The target is a SAV_6107 family HEPN domain-containing protein from an unclassified Corynebacterium: MGVVVSASTRFQAGQGSAAGFLNRAQVLTREAVQARDHGRLDIALEYAYLASIKVAAAWVSCTVVAKRKRKPRSVFAQLAMVGGEATQWAQRIGAFSQLRCRSLSGLECQLTVEVLDELIELVAEFYNEVDRITVVSYPAAS

The starting design is a 64-residue minibinder: MSERERELERELEEAMREYERAVRSERASAEEVDRIAFRIPALKWELNGKITPGEAARFLRLVA

A model of the two together, with the target as the first chain:
């Protein structure tokens, strides 16, 4: 068997790198699925939402928005500044912010397995898009 | 109430105050606000017995 070299390298980079963000997002998504499968929906929601934050951070980190001295505090607001498809992604995931806030506060919310599945699938789709973008952006060798 | 539970309650109260300050402070970064915001539910879950200390630590490592 010859040497197999992956074009996608997700070694342990520093915490601020796109690869580092995506690696954590992958782990967080797996944790969300596990929590959902055990009926721990509020915990699964937090894992999934945090995964989406890491995916957004990975995308932003590859753009000039990351370099701005003055930028919005929210990573999804930063993602929206990237424009185009990124704005649409920020809006789609941002729609779950109210559900998260109500869940954290213990207020009545519509947190069901079906809603959580929708979020997890959306985050996985978002991950795949950003993973494709960031792999193209990094040199294969250093 | 055990000493661990008292420590968790103190940490939760401190985290909630820290979050309030971070939100009011326009200097706080998104990462700093997020780190505090996710620490609060982890402390609540551990205090309520929904997760173990090991699970809480793993969650918080992923927040950073």
């Amino acid at each position: 068997m010859g040497v197999v070299v992956s074009a996608s390298t997700r070694f342990q980079a520093g915490q601020g790198s796109a690869a580092g963000f995506l690696n954590r997002a992958q782990v967080l998504t797996r944790e969300a699925v596990q929590a959902r499968d055990h009926g721990r929906l509020d915990i699964a929601l937090e894992y999934a939402y945090l995964a989406s934050i890491k995916v957004a951070a990975a995308w932003v980190s590859c753009t000039v928005v990351a370099k701005r001295k003055r930028k919005p505090r929210s990573v999804f607001a930063q993602l929206a500044m990237v424009g185009g498809e990124a704005t649409q992604w920020a809006q789609r995931i941002g729609a779950f912010s109210q559900l998260r806030c109500r869940s954290l506060s213990g207020l009545e919310c519509q947190l069901t397995v079906e809603v959580l599945d929708e979020l997890i699938e959306l985050v996985a789709e978002f991950y795949n898009e950003v993973d494709r973008i960031t792999v193209v952006s990094y040199p294969a060798a250093s | 109430m055990s000493e661990r539970e008292r420590e968790l309650e103190r940490e939760l109260e401190e985290a909630m105050r820290e979050y309030e300050r971070a939100v009011r402070s326009e200097r706080a970064s998104a990462e700093e606000v997020d780190r505090i915001a996710f620490r609060i539910p982890a402390l609540k879950w551990e205090l309520n017995g929904k997760i173990t200390p090991g699970e809480a630590a793993r969650f918080l490592r992923l927040v950073a």

The site is mostly helical. The target presents a hydrophobic surface that includes Leu28, Ile43, Tyr47, Leu50, Ile53 and Leu104, set among charged residues such as Glu31, Arg40, Asp42, Glu46 and Arg100. Helices 2 and 3 of the binder cover this surface, while the region around its first loop meets target Arg73. All structures, and all gains, losses and neutral outcomes, are computed rather than measured.

Step 1 makes E26D in the binder's first loop, where Glu26 only grazes target Arg73. Predicted binding is essentially unchanged, and the starting design remains the running best. Asp26 grazes the same arginine, so the length of this acidic side chain seems to matter little.

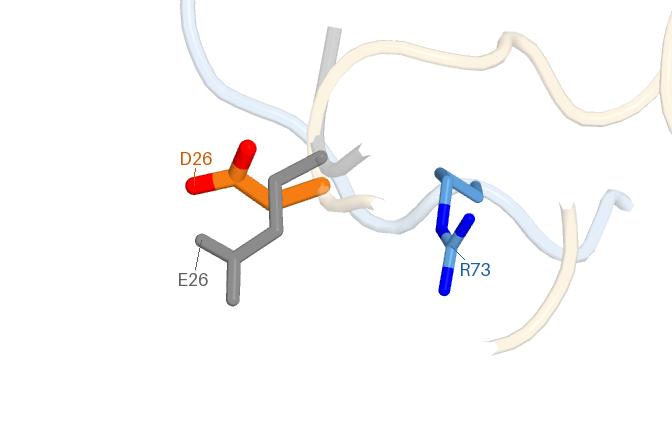
E26D beside target Arg73, with the old side chain in gray, the new one in orange and target residues in blue. Each close-up shows one of several predicted models, with close polar atoms joined by dashes; only those that persist from model to model count as bonds in the text.

Step 2 tries K50W in the loop between helices 2 and 3. Binder Lys50 forms a salt bridge with target Asp42 and a backbone hydrogen bond to target Arg40. Predicted affinity is lower, and the edit is dropped. Trp50 keeps the backbone bond but has no charge to pair with the aspartate, which probably accounts for the loss.

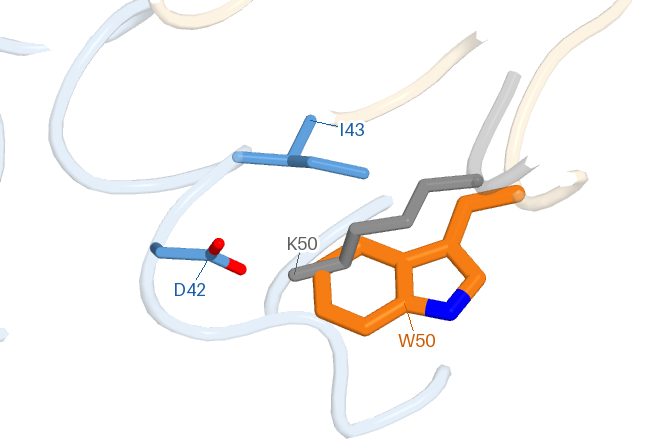
K50W with target Asp42 and Ile43.

Step 3, F59W, enlarges a helix 3 residue that rests against target Glu46, Tyr47 and Leu50. The variant comes out behind in the prediction. Trp59 loses target Leu50, and the backbone hydrogen bond from binder Val63 to target Lys54 disappears, suggesting that the larger ring disturbs the seating of the helix.

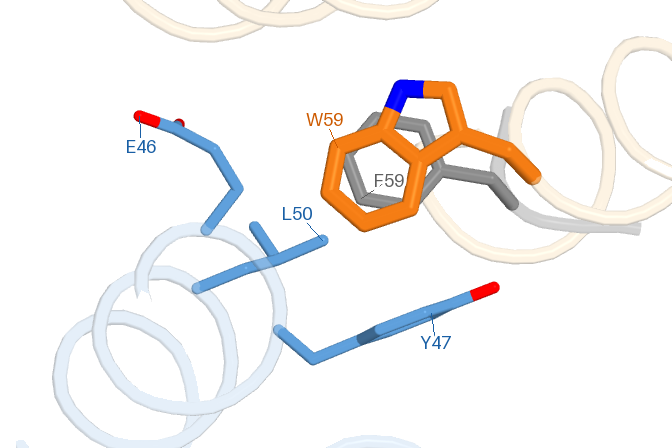
F59W with target Glu46, Tyr47 and Leu50.

Step 4 makes V63F at the end of helix 3, where Val63 touches target Leu50 and bonds through its backbone to target Lys54. The edit is expected to hurt. Phe63 retains both interactions, and a backbone bond to target Arg73 merely passes from binder Val23 to Glu26, so the contacts offer no clear explanation.

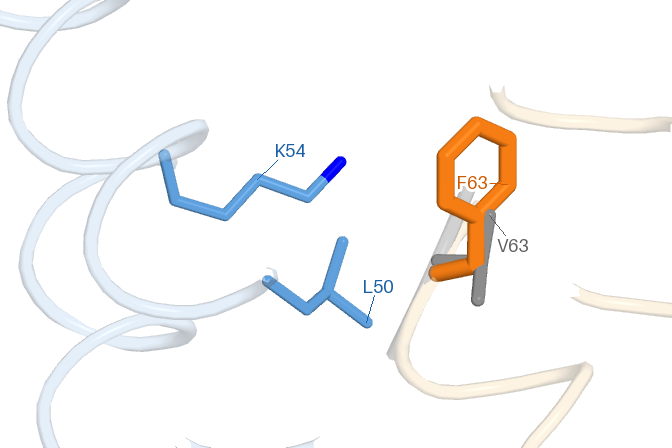
V63F with target Leu50 and Lys54.

Step 5 introduces W45L in helix 2, replacing a tryptophan that lies against target Ile43 and Glu46. Predicted affinity is higher, and this design becomes the running best. Leu45 contacts target Asp42, Ile43 and Leu104, and binder Asn48 gains a hydrogen bond to the backbone of target Leu104, although some contacts with target Arg73 and Arg100 are lost. The smaller side chain may let this end of the helix settle more closely.

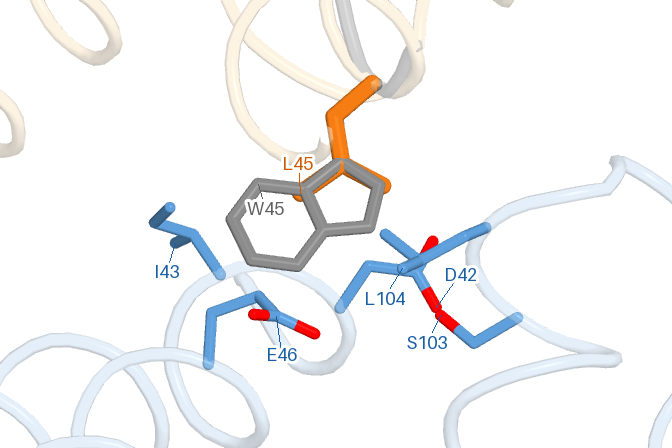
W45L with target Asp42, Ile43, Glu46, Ser103 and Leu104, the old binder overlaid on the new pose.

Step 6, R27K, changes a first-loop arginine that has no lasting contact with the target. Predicted binding stays about level, and the edit is not kept. Lys27 is no more engaged, as fits a conservative exchange outside the interface.

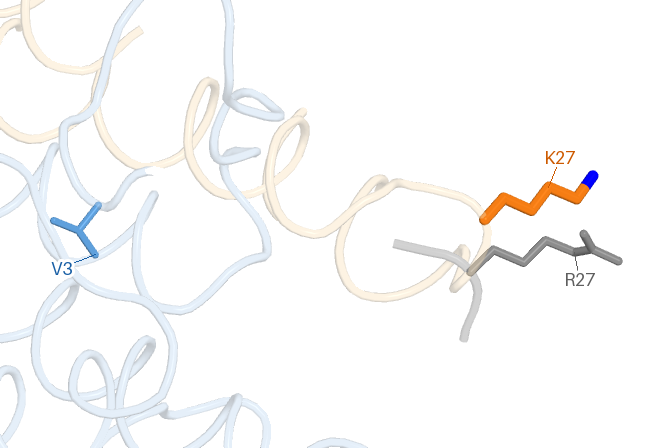
R27K with target Val3.

Step 7 tries K50R, replacing the lysine that leans on and pairs with target Asp42. The prediction is about the same, so Lys50 stays. Arg50 preserves both the salt bridge and the backbone bond to target Arg40, which suggests that either positive side chain can serve here.

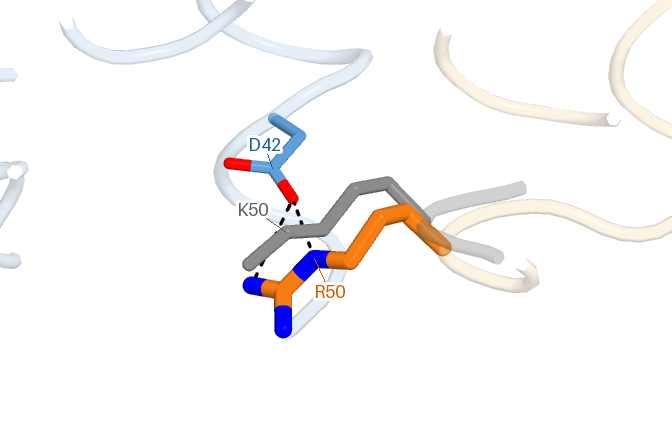
K50R with target Asp42.

Step 8 combines E20R in helix 1 with P41V in helix 2. Binder Glu20 makes no persistent target contact, whereas Pro41 touches target Glu46 and Leu104. The pair gives a predicted gain, and both edits enter the running best. Arg20 stays off the interface, Val41 keeps the proline's partners, and binder Phe38 picks up target Tyr49 and Arg100, while a few other contacts lapse. Removing a proline may regularize the helix, but neither edit is tested alone, so the credit cannot be assigned.

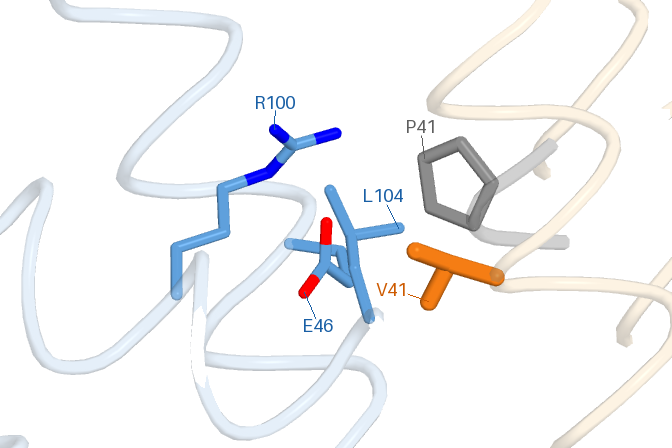
P41V with target Glu46, Arg100 and Leu104.

Step 9, E55D, shortens a helix 3 glutamate that lies along target Arg40 and forms a salt bridge with it. Predicted binding is sharply reduced. Asp55 holds no stable contact, and the binder shifts, bringing its Met16 and Tyr19 onto target Cys101, Ser105 and Gly106. Since the charge is conserved, the likely problem is insufficient reach.

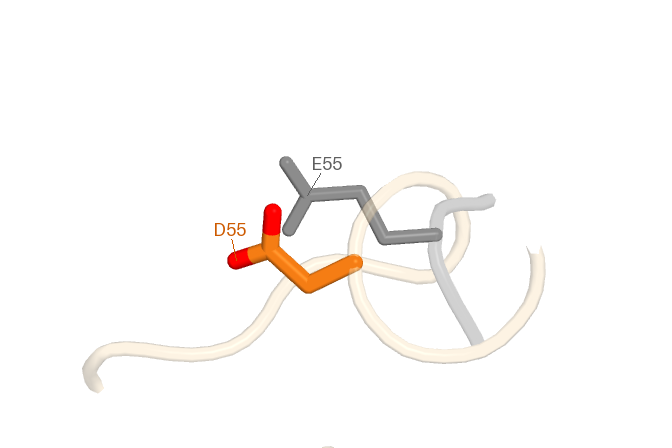
E55D, with the old binder overlaid on the new pose and no target residue near enough to draw.

Step 10 makes A64R at the binder's C-terminus, where Ala64 has a backbone hydrogen bond to target Arg24. Predicted affinity hardly moves, and Ala64 is retained. Arg64 makes the same bond, which needs no particular side chain.

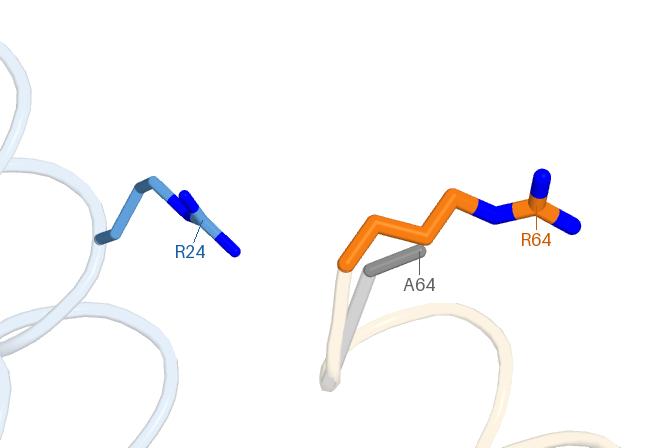
A64R with target Arg24.

Step 11 pairs I51W with R58N. In the binder's second loop Ile51 touches target Ile43, and in helix 3 Arg58 forms a salt bridge with target Glu31. The result is a large predicted loss. Trp51 only brushes target Glu31 and Tyr47, Asn58 has no regular partner, and the pose shifts. A hydrophobic contact and a charge pair vanish together, so either edit or both could be responsible.

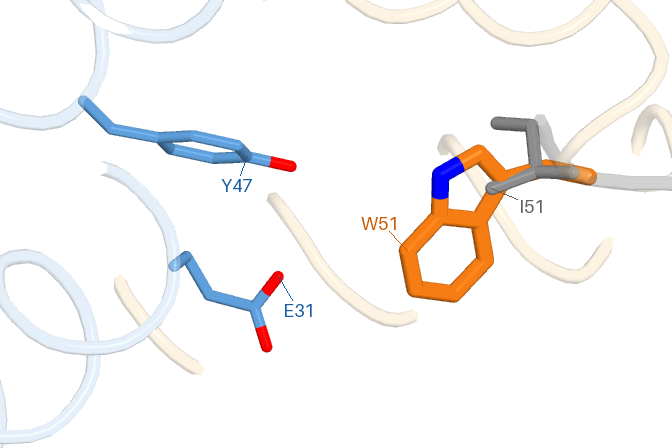
I51W with target Glu31 and Tyr47, the old binder overlaid on the new pose.

Step 12 tries A37S in helix 2, where Ala37 has no consistent contact with the target. Predicted binding is effectively unchanged, and the edit is set aside. Ser37 forms a hydrogen bond to target Arg100, but this neutral bond may do little more than replace one to water.

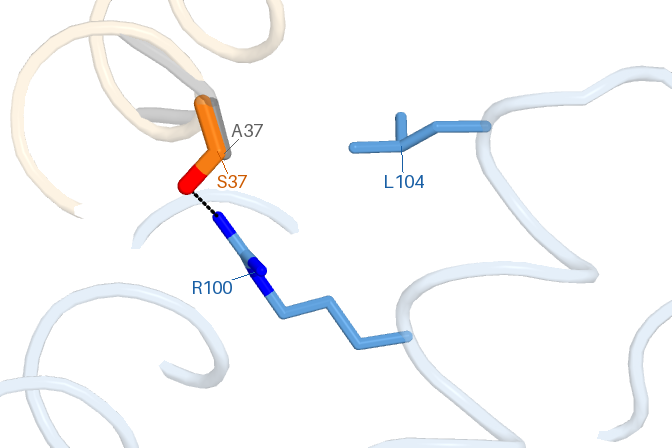
A37S with target Arg100 and Leu104.

Step 13, K50Q, puts a neutral amide in place of the lysine paired with target Asp42. The variant comes out far behind in the prediction. Gln50 has a backbone bond to target Arg40 but no salt bridge, and binder Ala30 and Val33 leave target Arg73. With tryptophan also unfavorable and arginine tolerated, positive charge appears to be what this position needs.

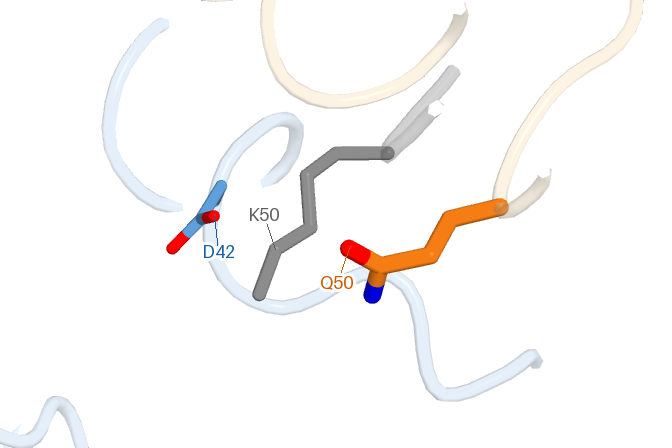
K50Q with target Asp42.

Step 14 makes L62Y in helix 3. Binder Leu62 sits against target Leu28, Glu31 and Tyr47, with a backbone bond to target Arg24. Predicted affinity is much lower. Tyr62 keeps these contacts and adds target Val27 and a hydrogen bond to target Glu31, but binder Val63 loses target Leu50 and binder Ala64 loses its bond to target Arg24. The bulkier ring may gain its contacts by displacing the end of the chain.

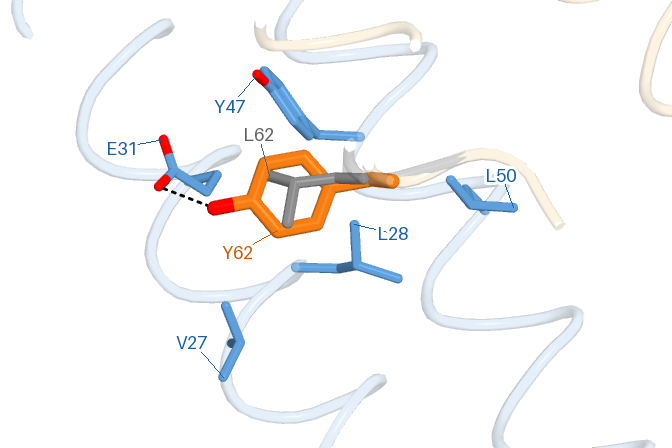
L62Y with target Val27, Leu28, Glu31, Tyr47 and Leu50.

Step 15, F38E, replaces a helix 2 ring that nestles among target Tyr49, Leu50, Ile53 and Arg100. The edit is expected to hurt greatly. Glu38 finds no stable partner, the pose shifts, and binder Val41 and Leu45 each lose a contact. A carboxylate is probably too costly to bury on this largely hydrophobic patch, even with an arginine nearby.

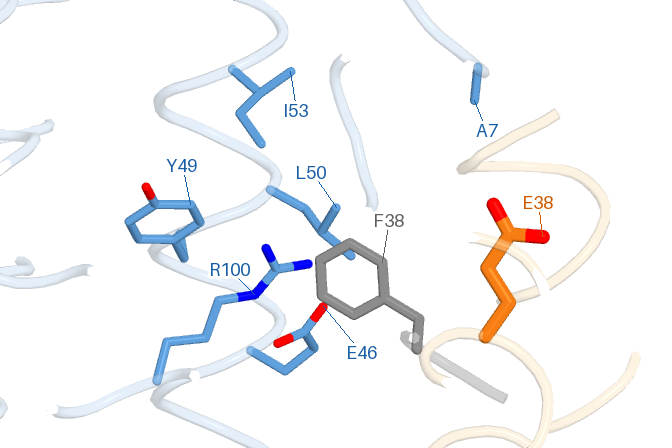
F38E with target Ala7, Glu46, Tyr49, Leu50, Ile53 and Arg100.

Step 16 applies K50R and E55D together, altering the residues that form salt bridges with target Asp42 and Arg40, respectively. Predicted binding is reduced. The binder shifts, Arg50 makes no lasting contact, and Asp55 only skims target Tyr47. The new helix 1 contacts match those seen with E55D alone, which points to the shortened acid as the likelier cause.

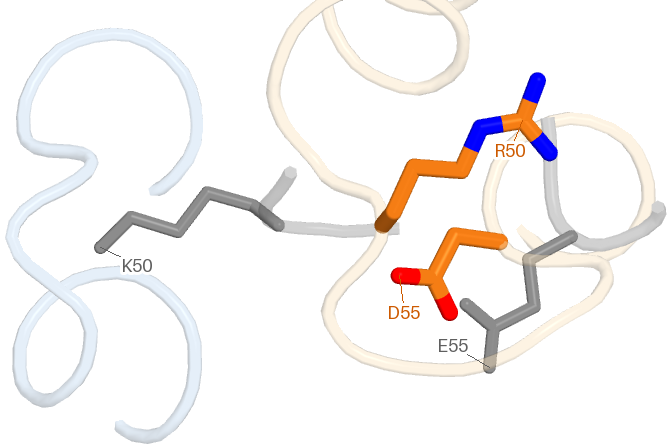
K50R and E55D, with the old binder overlaid on the new pose and no target residue near enough to draw.

Step 17 tries E55T, exchanging the glutamate paired with target Arg40 for a short, neutral side chain. This gives a predicted loss. Thr55 does not engage the target, and the pose shifts again. Neither threonine nor aspartate maintains the salt bridge, consistent with a need for an acid of glutamate's length.

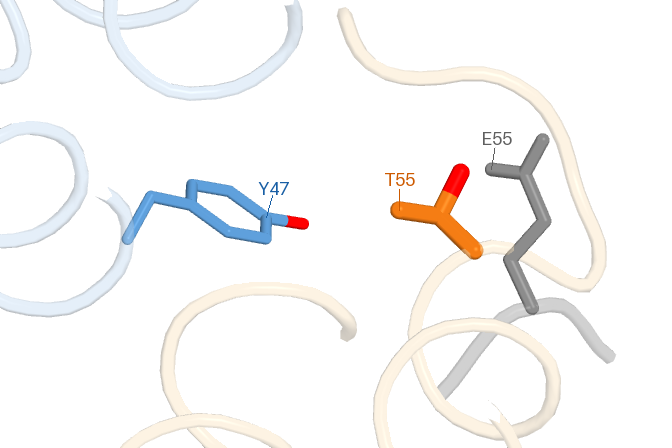
E55T with target Tyr47, the old binder overlaid on the new pose.

Step 18 makes S25V in the first loop, where the backbone of Ser25 hydrogen bonds to target Arg73. Predicted affinity is lower. Val25 loses that bond, and no other contact changes. A branched side chain may disfavor the loop shape that presents the backbone to the arginine.

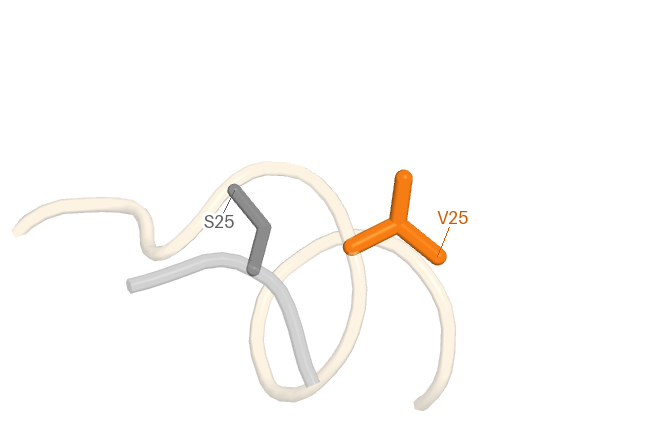
S25V, with the old binder overlaid on the new pose and no target residue near enough to draw.

Step 19, A37E, returns to the helix 2 alanine that lacks a target partner. The variant comes out ahead in the prediction and becomes the running best. Glu37 forms a salt bridge with target Arg100. Binder Leu45 and Phe59 regain target Leu104 and Leu50, respectively, while binder Phe38 loses target Tyr49. Since serine reaches the same arginine to no clear effect, charge pairing is the probable source of the gain.

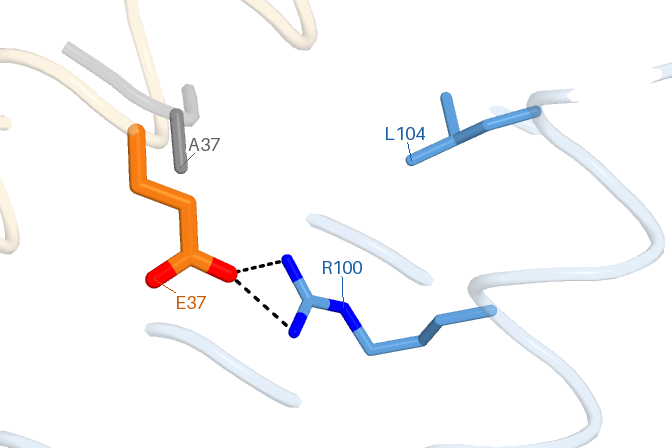
A37E with target Arg100 and Leu104.

The best design overall carries E20R, A37E, P41V and W45L. Its predicted binding is greatly improved over the start, and its interface is modelled with confidence. Its sequence is: MSERERELERELEEAMREYRRAVRSERASAEEVDRIEFRIVALKLELNGKITPGEAARFLRLVA

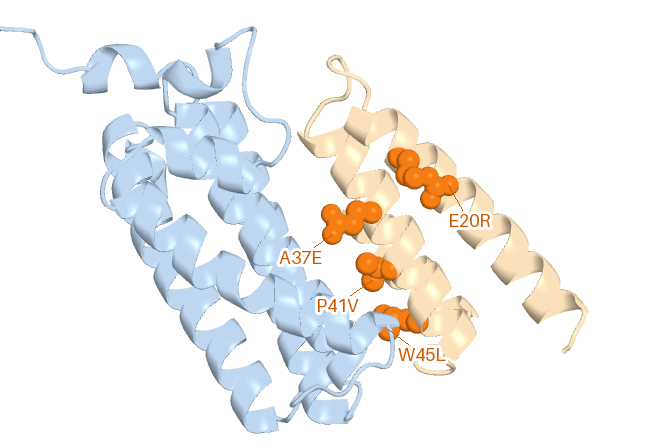
The whole final complex, with the target in pale blue, the binder in pale orange and the side chains that differ from the start as orange spheres.

For this target, the predictions favor a hydrophobic center with closely fitted side chains. On binder helix 2, Phe38 covers target Leu50 and Ile53, Leu45 spans target Ile43 and Leu104, and Val41, tested only alongside Arg20, meets target Glu46 and Leu104. On helix 3, Phe59, Leu62 and Val63 cover target Leu28, Tyr47 and Leu50. Extra bulk is disfavored: at binder positions 45, 59, 62 and 63, the larger, aromatic option comes out behind each time.

Around that center, the predictions favor complementary charges with enough reach: glutamate at binder position 55 for target Arg40, glutamate at 37 for target Arg100, and lysine or arginine at 50 near target Asp42. They also support keeping binder Ile51 against target Ile43 and binder Arg58 against target Glu31, although these are tested only as a pair, and keeping Ser25 in the loop that holds target Arg73. Binder positions 26, 27 and 64 tolerate the edits tried. The changes to avoid, by these predictions, are an acid at 38, a neutral residue at 50, a shorter side chain at 55 and valine at 25.